# Reading a Nanobody Interface: Mutations Against an ATP Synthase Delta/Epsilon Domain

The target is the N-terminal domain of an ATP synthase F1 delta/epsilon subunit from Bacteroidota, part of the enzyme's rotating central stalk. The binder is a nanobody. Every structure and every outcome here is a model's computed opinion of the interface, not a laboratory measurement.

Target sequence: MTVEIVTPEATLLSGEASQVLVPGSKSPFAMRENHQAIVSSLTPGVVKITRPNGEEVRVRISGNSVVEQHANRVVIVAQEAEMAE

Starting binder sequence: QVQLVESGGGLVQAGGSLRLSCAASGSISSFLSIGWYRQAPGKQRELVAVIFSSGYRYYADSVEGRSTISSDNAKNTVYLQLSSLKPEDTAVYYCNAISSSSGDSGGGEAYWGQGTQVTVSS

Folding the sequences together gives this model.
């Protein structure tokens, strides 16, 4: 599964992921390989990306943001995003 | 390289309508998403609407029910229809496209147009 996090300025992150946890507008939810296709708005918060080797990468997003998962691709369009610790 | 050109902005009375166009120099079917942002004076740029490669459409709460995003793949053009316009919709509207490298390499690229001014008078 691939993940991309993009902003008005640039692609902040792109790579392989085994899981992507997002701050969904109703509640946080996770996406994994072969997840049903979904589009959801996101609240400000932290996106947690688990790489295939188990490493976690965190990205803080703010402003109006949306995620789509389709065909084992996760694309997050965020108004603002930055790498987090 | 992909170029995006916005058009269709202008001065309109409150309650009126406009259709914004974003013409791409390449095939829009290759993008993961194409969207519209806007920036009013003294404010941050904000997302307005997005159409994804799947055909799904997302609208910000501020324009929900008053806007329609659509695409014409034959013309490589994405449209944003705005209706029931309000003075607070006054902004420069920017088209944005996110490309895919076929989903197997790192990084998509973001492309931006120059913007088109929308001014809504009361």
């Amino acid at each position: 599964m691939t993940v991309e996090i993009v902003t008005p300025e640039a692609t902040l992150l792109s790579g392989e992921a085994s899981q992507v946890l997002v701050p969904g507008s109703k509640s946080p939810f996770a996406m994994r390989e072969n997840h049903q296709a979904i589009v959801s708005s996101l609240t400000p918060g932290v996106v947690k990306i688990t790489r295939p080797n188990g490493e976690e990468v965190r990205v803080r997003i703010s402003g109006n943001s949306v995620v789509e998962q389709h065909a084992n691709r996760v694309v997050i369009v965020a108004q603002e995003a930055e790498m987090a610790e | 390289q992909v170029q995006l050109v916005e058009s269709g902005g202008g001065l309109v009375q409150a309650g009126g309508s406009l259709r914004l166009s974003c013409a791409a120099s390449g095939s829009i079917s290759s993008f993961l998403s194409i969207g519209w942002y806007r920036q009013a004076p003294g404010k941050q740029r904000e997302l307005v609407a997005v159409i994804f490669s799947s055909g799904y459409r997302y609208y910000a709460d501020s324009v929900e029910g008053r806007s329609t995003i659509s695409s014409d793949n034959a013309k490589n053009t994405v449209y944003l229809q705005l209706s029931s316009l309000k003075p607070e919709d006054t902004a420069v509207y920017y088209c944005n496209a996110i490309s895919s490298s076929s989903g197997d390499s790192g990084g998509g690229e973001a492309y931006w147009g120059q913007g088109t001014q929308v001014t809504v008078s009361s």

Residues are numbered sequentially along each chain, not by an antibody scheme.

The starting binder sits on a mostly stranded face of the target. From CDR1, Leu32 packs on target Val75. From CDR2, Phe52 covers Val66 and Glu68, Tyr56 covers Val39, Tyr58 covers Ser41 and Val66, and Ser54 hydrogen-bonds to Glu68 while packing on His70. In CDR3, Ile98 packs on Val6, while the backbones of Gly107 and Gly108 hydrogen-bond to Ser14 and to Glu4 and Thr11. Framework residues join in: Tyr37 and Trp112 pack on Pro8, Trp112 also hydrogen-bonds to that residue's backbone, and the backbone of Arg45 bonds to Gln79.

Each mutant below is compared with the incumbent, the best design so far.

## Gly106 to His

Introduced into the binder, Gly106 to His gives a predicted affinity that is conserved, and the incumbent stays. Gly106, in CDR3, only grazes target Ser14; His106 only grazes Thr11. The larger ring finds no firm partner, which probably explains the small effect.

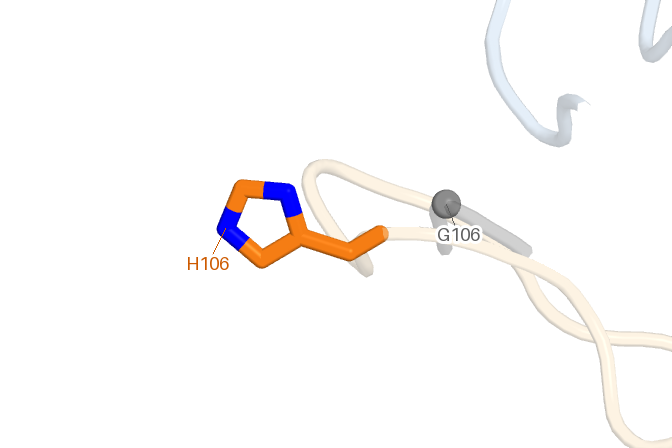
Gly106 to His, with the old side chain gray, the new one orange and target residues blue; no target residue is close enough to be drawn. Throughout, dashed lines are the polar contacts of just the one model drawn; the text follows the consensus of the predictions, so the two can differ.

## Gly103 to Thr

Next to the incumbent, the Gly103 to Thr variant is predicted to bind the target equally well, so nothing is carried forward. This CDR3 position has no steady target contact before or after the mutation. A side chain that meets nothing has little to offer.

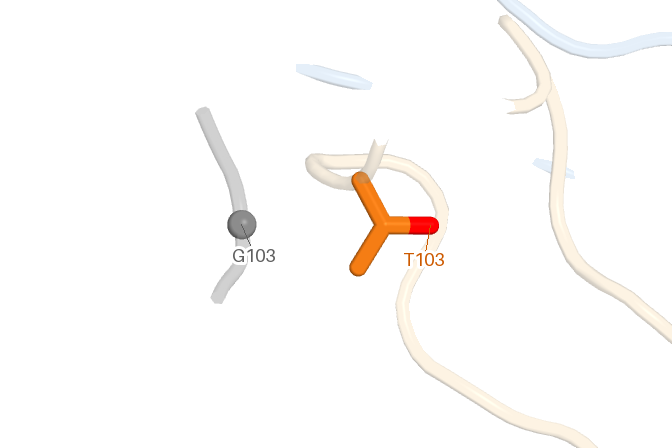
Gly103 to Thr, with no target residue close enough to be drawn.

## Gly103 to Leu

The Gly103 to Leu variant is expected to keep the affinity of the incumbent, which remains in place. Leucine is bulkier and greasier than threonine, yet it too makes no steady contact with the target. The position seems to lie outside the working interface.

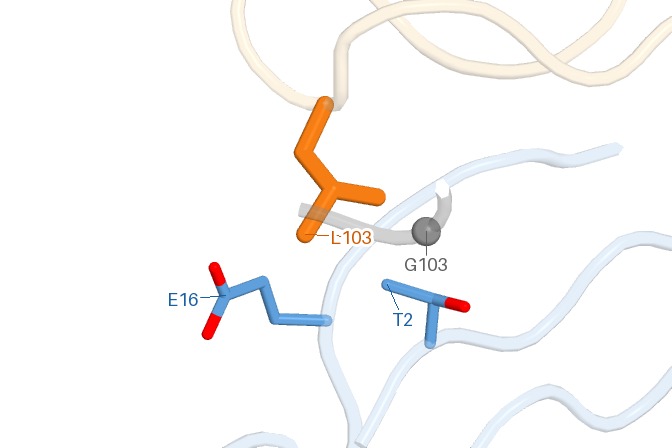
Gly103 to Leu, drawn with target residues Thr2 and Glu16.

## Tyr58 to Gln, Gly106 to Ala and Gly107 to Phe

With these three mutations installed, the binder is predicted to prove an inferior binder, and the incumbent stays. In the incumbent, Tyr58 packs on target Ser41 and Val66, and the backbone of Gly107 bonds to Ser14. The model settles on no reliable placement for the mutant, so its new contacts cannot be read. Losing an aromatic ring at 58 may hurt, but the trial cannot separate the three changes.

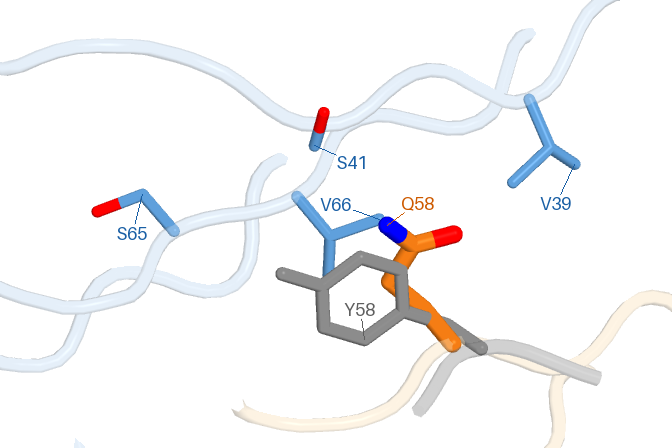
Tyr58 to Gln, drawn with target residues Val39, Ser41, Ser65 and Val66.

## Tyr56 to Trp

Should the binder carry Tyr56 to Trp, its predicted affinity for the target will hold steady; the incumbent is kept. Tyr56, in CDR2, packs on target Val39. Trp56 spreads over Ala37, Ile38 and Val39, and Leu32 newly packs on Glu4. One large aromatic replaces another, so the chemistry is similar, and the wider contact earns no predicted gain.

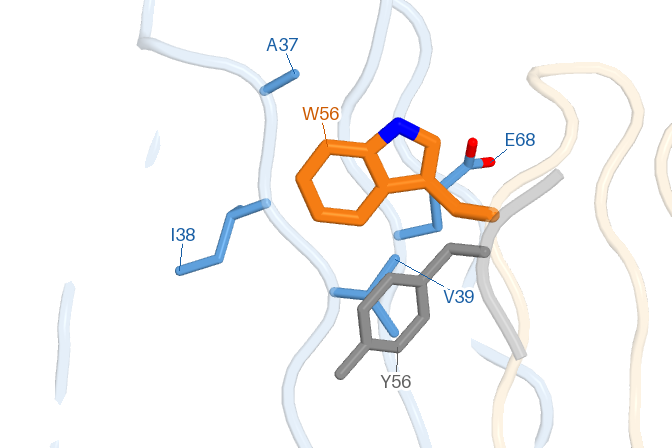
Tyr56 to Trp, drawn with target residues Ala37, Ile38, Val39 and Glu68.

## Gly103 to Ser

For the Gly103 to Ser variant, the predicted binding affinity holds steady, and the incumbent is unchanged. Serine, small and polar, makes no steady target contact, just like the glycine it replaces and the threonine and leucine tried before it.

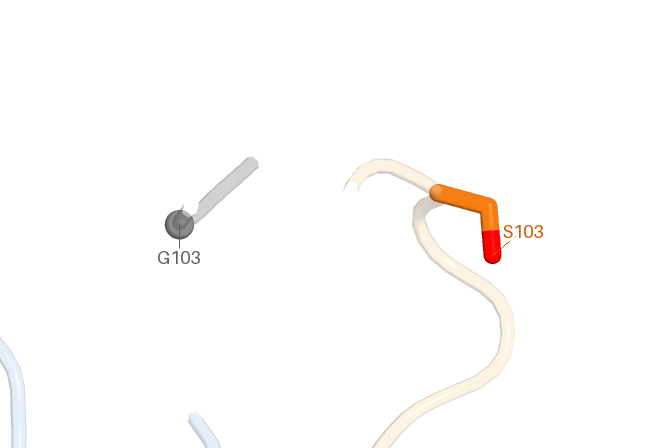
Gly103 to Ser, with no target residue close enough to be drawn.

## Phe52 to Asn, Tyr56 to Leu and Gly103 to Asn

Introduced together into the binder, these mutations give a predicted affinity that is compromised, so the incumbent stays. Phe52 packs on target Val66 and Glu68, and Tyr56 on Val39; no trustworthy pose shows what their replacements do. Both CDR2 changes remove an aromatic ring from a partly greasy surface, a plausible cause, though neither is tested alone here.

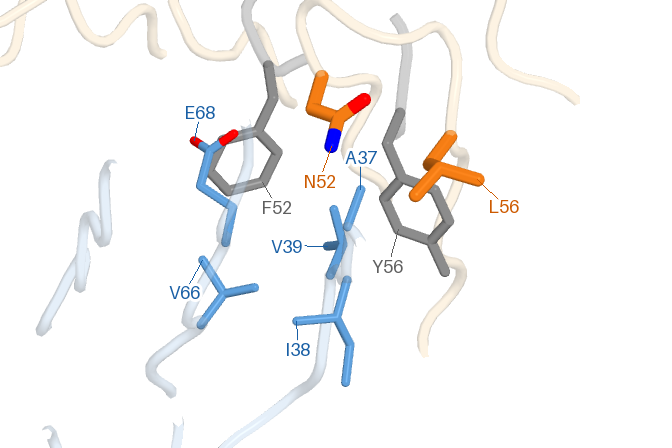
Phe52 to Asn and Tyr56 to Leu, drawn with target residues Ala37, Ile38, Val39, Val66 and Glu68.

## Ile98 to Leu

Next to the incumbent, the Ile98 to Leu variant is predicted to bind the target better, and it becomes the new incumbent. Ile98 packs on target Val6 alone; Leu98 reaches Glu4, Val6 and Val75. Nearby, Leu47 gains packing on Val77 and a backbone hydrogen bond to Gln79, and Phe52 gains Val75. Two bonds disappear, from Gly108 to Thr11 and from Trp112 to Pro8. The wider hydrophobic contact likely outweighs them.

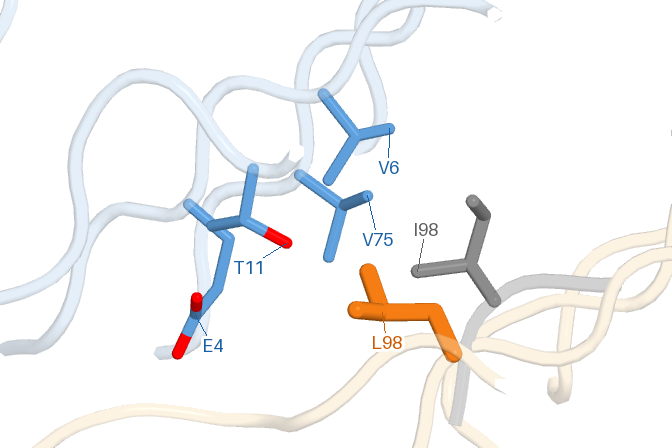
Ile98 to Leu, drawn with target residues Glu4, Val6, Thr11 and Val75.

## Tyr56 to Glu, Gly106 to Val and Gly108 to Leu

The variant with these three mutations is predicted to lose a great deal of affinity for the target, and the incumbent stays. Tyr56 packs on Val39, Gly106 lightly touches Glu4, Ser14 and Gly15, and the backbone of Gly108 bonds to Glu4 and Ser14. The mutant has no dependable pose. A charge facing valine and bulk in a glycine-rich loop are both suspects, and the trial cannot choose between them.

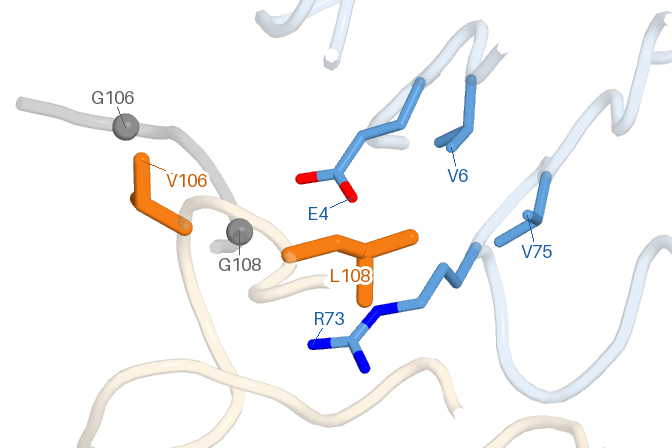
Gly108 to Leu and Gly106 to Val, drawn with target residues Glu4, Val6, Arg73 and Val75.

## Leu32 to Ile

With Leu32 to Ile installed, the binder is predicted to prove an equivalent binder, so the incumbent keeps its leucine. Both side chains pack on target Arg73 and Val75, as their matching size and greasiness would suggest. The pose does shift: Leu47 gains contacts with Asn64, while Tyr58 and Asp61 lose their hydrogen bonds to it.

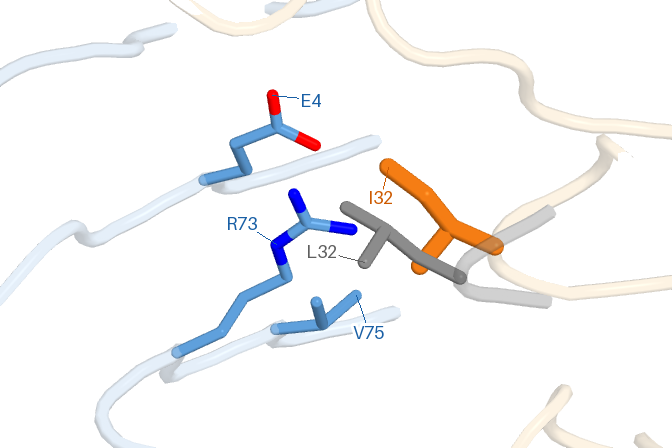
Leu32 to Ile, drawn with target residues Glu4, Arg73 and Val75.

## Gly106 to Ser

Should the binder carry Gly106 to Ser, its predicted affinity for the target will hold steady, and the incumbent stays. The glycine's light touches on Glu4, Ser14 and Gly15 shrink to one on Ser14. Such weak contacts probably matter little, in keeping with the histidine result here.

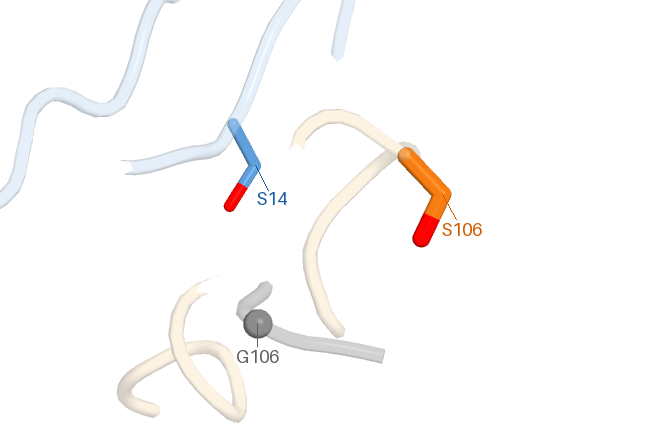
Gly106 to Ser, drawn with target residue Ser14.

## Tyr56 to Glu

For the Tyr56 to Glu variant, the predicted binding affinity declines, and the incumbent keeps its tyrosine. Glu56 still packs on target Val39, but Leu47 loses Val77 and its bond to Gln79, and Phe52 loses Val77. Tyr58 gains Ser41 and Trp112 regains its bond to Pro8. A negative charge is probably a poor match for valine. Here the mutation stands alone, so the loss belongs to it.

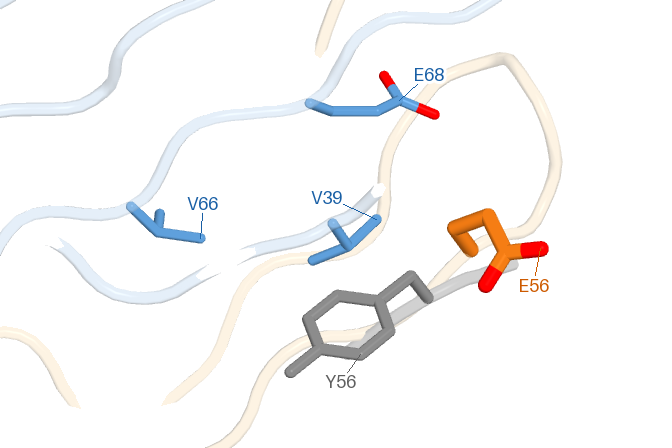
Tyr56 to Glu, drawn with target residues Val39, Val66 and Glu68.

## Ser101 to Gly, Ser105 to Gly and Ala110 to Gln

Introduced together into the binder, these CDR3 mutations give a predicted affinity that is improved, and all three are carried forward. Ala110 merely grazes Thr11, whereas the Gln110 side chain hydrogen-bonds to the backbone of target Thr7. Gly101 lightly touches Glu4, and position 105 meets nothing before or after. The new bond is the clearest candidate for the gain, but the three are never separated.

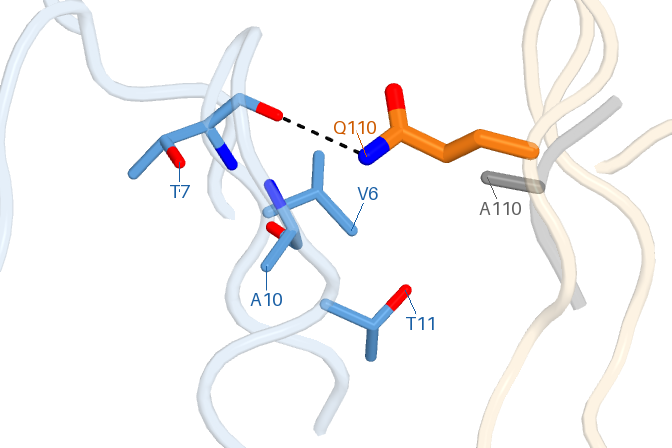
Ala110 to Gln, drawn with target residues Val6, Thr7, Ala10 and Thr11.

## Leu32 to Thr

Next to the incumbent, the Leu32 to Thr variant is predicted to bind the target better, and it becomes the new incumbent. Leu32 packs on Arg73 and Val75; the smaller, more polar Thr32 only brushes Val75, and Gly108 loses its bond to Thr11. Contacts are lost and none are gained, so the contacts do not explain this improvement.

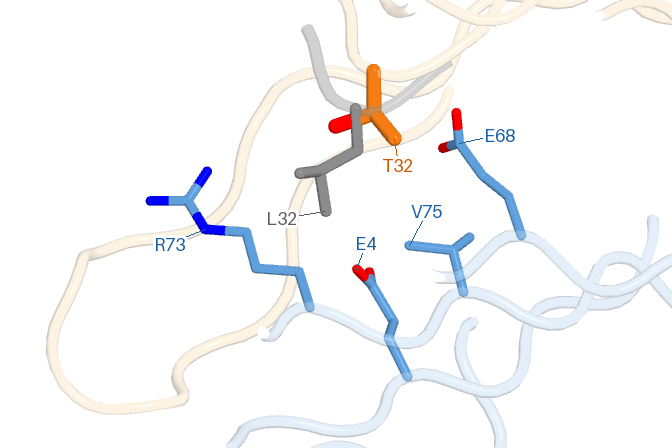
Leu32 to Thr, drawn with target residues Glu4, Glu68, Arg73 and Val75.

## Tyr58 to Leu, Gly103 to Leu and Gly107 to Ser

The variant with these three mutations is predicted to lose much of its affinity for the target, and the incumbent stays. Leu58 still packs on Ser41 and Val66, Leu103 meets nothing, and Ser107 keeps the glycine's light touches on Glu4 and Ser14. What vanishes is the pair of backbone bonds from Leu47 to Asn64 and Gln79. That may contribute, but no single mutation can be blamed.

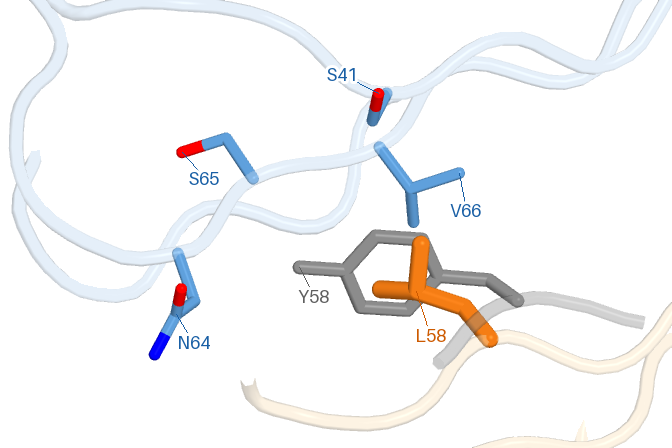
Tyr58 to Leu, drawn with target residues Ser41, Asn64, Ser65 and Val66.

## Ser33 to Tyr

With Ser33 to Tyr installed, the binder is predicted to prove a superior binder, and the mutation is carried forward. Ser33, in CDR1, has no steady target contact. Tyr33 packs on target Val75 and Val77, so an idle position now offers an aromatic ring to two valines, a likely source of the gain.

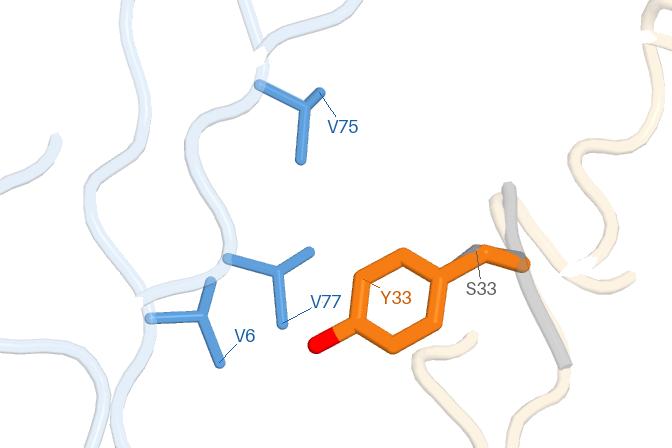
Ser33 to Tyr, drawn with target residues Val6, Val75 and Val77.

## Gly107 to Pro

Should the binder carry Gly107 to Pro, its predicted affinity for the target will hold steady, and the incumbent keeps its glycine. The backbone of Gly107 hydrogen-bonds to Ser14; Pro107 packs on that same residue instead. One modest contact appears to stand in for the other.

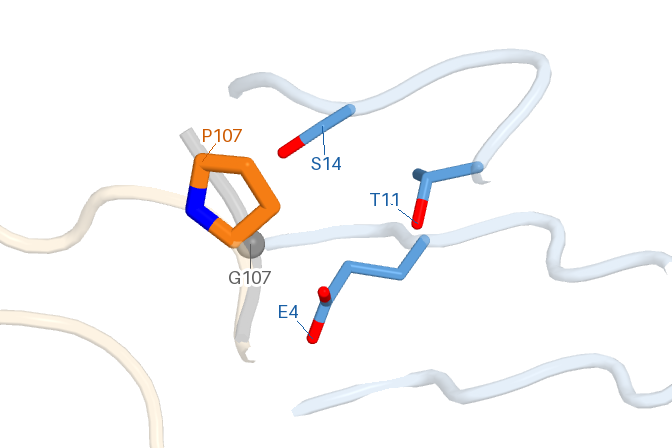
Gly107 to Pro, drawn with target residues Glu4, Thr11 and Ser14.

## Ser54 to Asn, Leu98 to Tyr and Gly107 to Asn

For the variant with these three mutations, the predicted binding affinity holds steady, and none is adopted. Asn54 keeps the bond to Glu68 and the packing on His70. Tyr98 packs on Glu4 and Val6 and bonds to Glu4, but Asn107 loses the bond to Ser14 and Gly108 its bond to Glu4. Gains and losses may cancel, though the individual effects stay hidden.

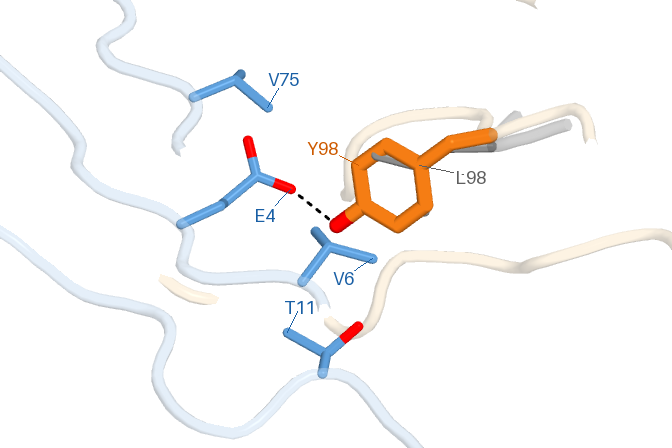
Leu98 to Tyr, drawn with target residues Glu4, Val6, Thr11 and Val75.

## The final design

The best design is the incumbent that carries Leu32 to Thr, Ser33 to Tyr, Ile98 to Leu, Ser101 to Gly, Ser105 to Gly and Ala110 to Gln. It is predicted to bind far better than the starting binder, and the model is confident of its interface.

Final binder sequence: QVQLVESGGGLVQAGGSLRLSCAASGSISSFTYIGWYRQAPGKQRELVAVIFSSGYRYYADSVEGRSTISSDNAKNTVYLQLSSLKPEDTAVYYCNALSSGSGDGGGGEQYWGQGTQVTVSS

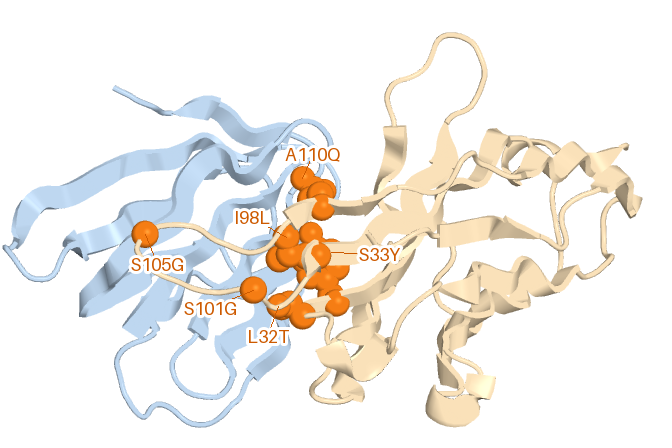
The whole final complex, with the target pale blue, the binder pale orange and the side chains that differ from the start shown as orange spheres.

## What this target wants from a binder

The predictions favor greasy and aromatic side chains over the target's valines. Leucine at 98 is preferred to isoleucine against Val6, and tyrosine at 33 suits Val75 and Val77. At 56, tyrosine or tryptophan serves over Val39, while glutamate is best avoided. Phe52 and Tyr58 look worth keeping, though their replacements are tested only in combinations. Position 32 is a caution: threonine is favored over leucine despite touching less, so more contact is not always better.

Polar groups help at the edges. Ser54 reaches Glu68, and asparagine there seems tolerated in a mixed trial. Glutamine at 110 reaches the backbone of Thr7, within a favorable trio.

In CDR3, position 103 accepts threonine, leucine or serine with little predicted effect, and 106 accepts histidine or serine. Position 107 tolerates proline, so its bond to Ser14 seems dispensable. Bulk at 107 or 108 appears only in losing combinations, which is a reason for care rather than a proven rule.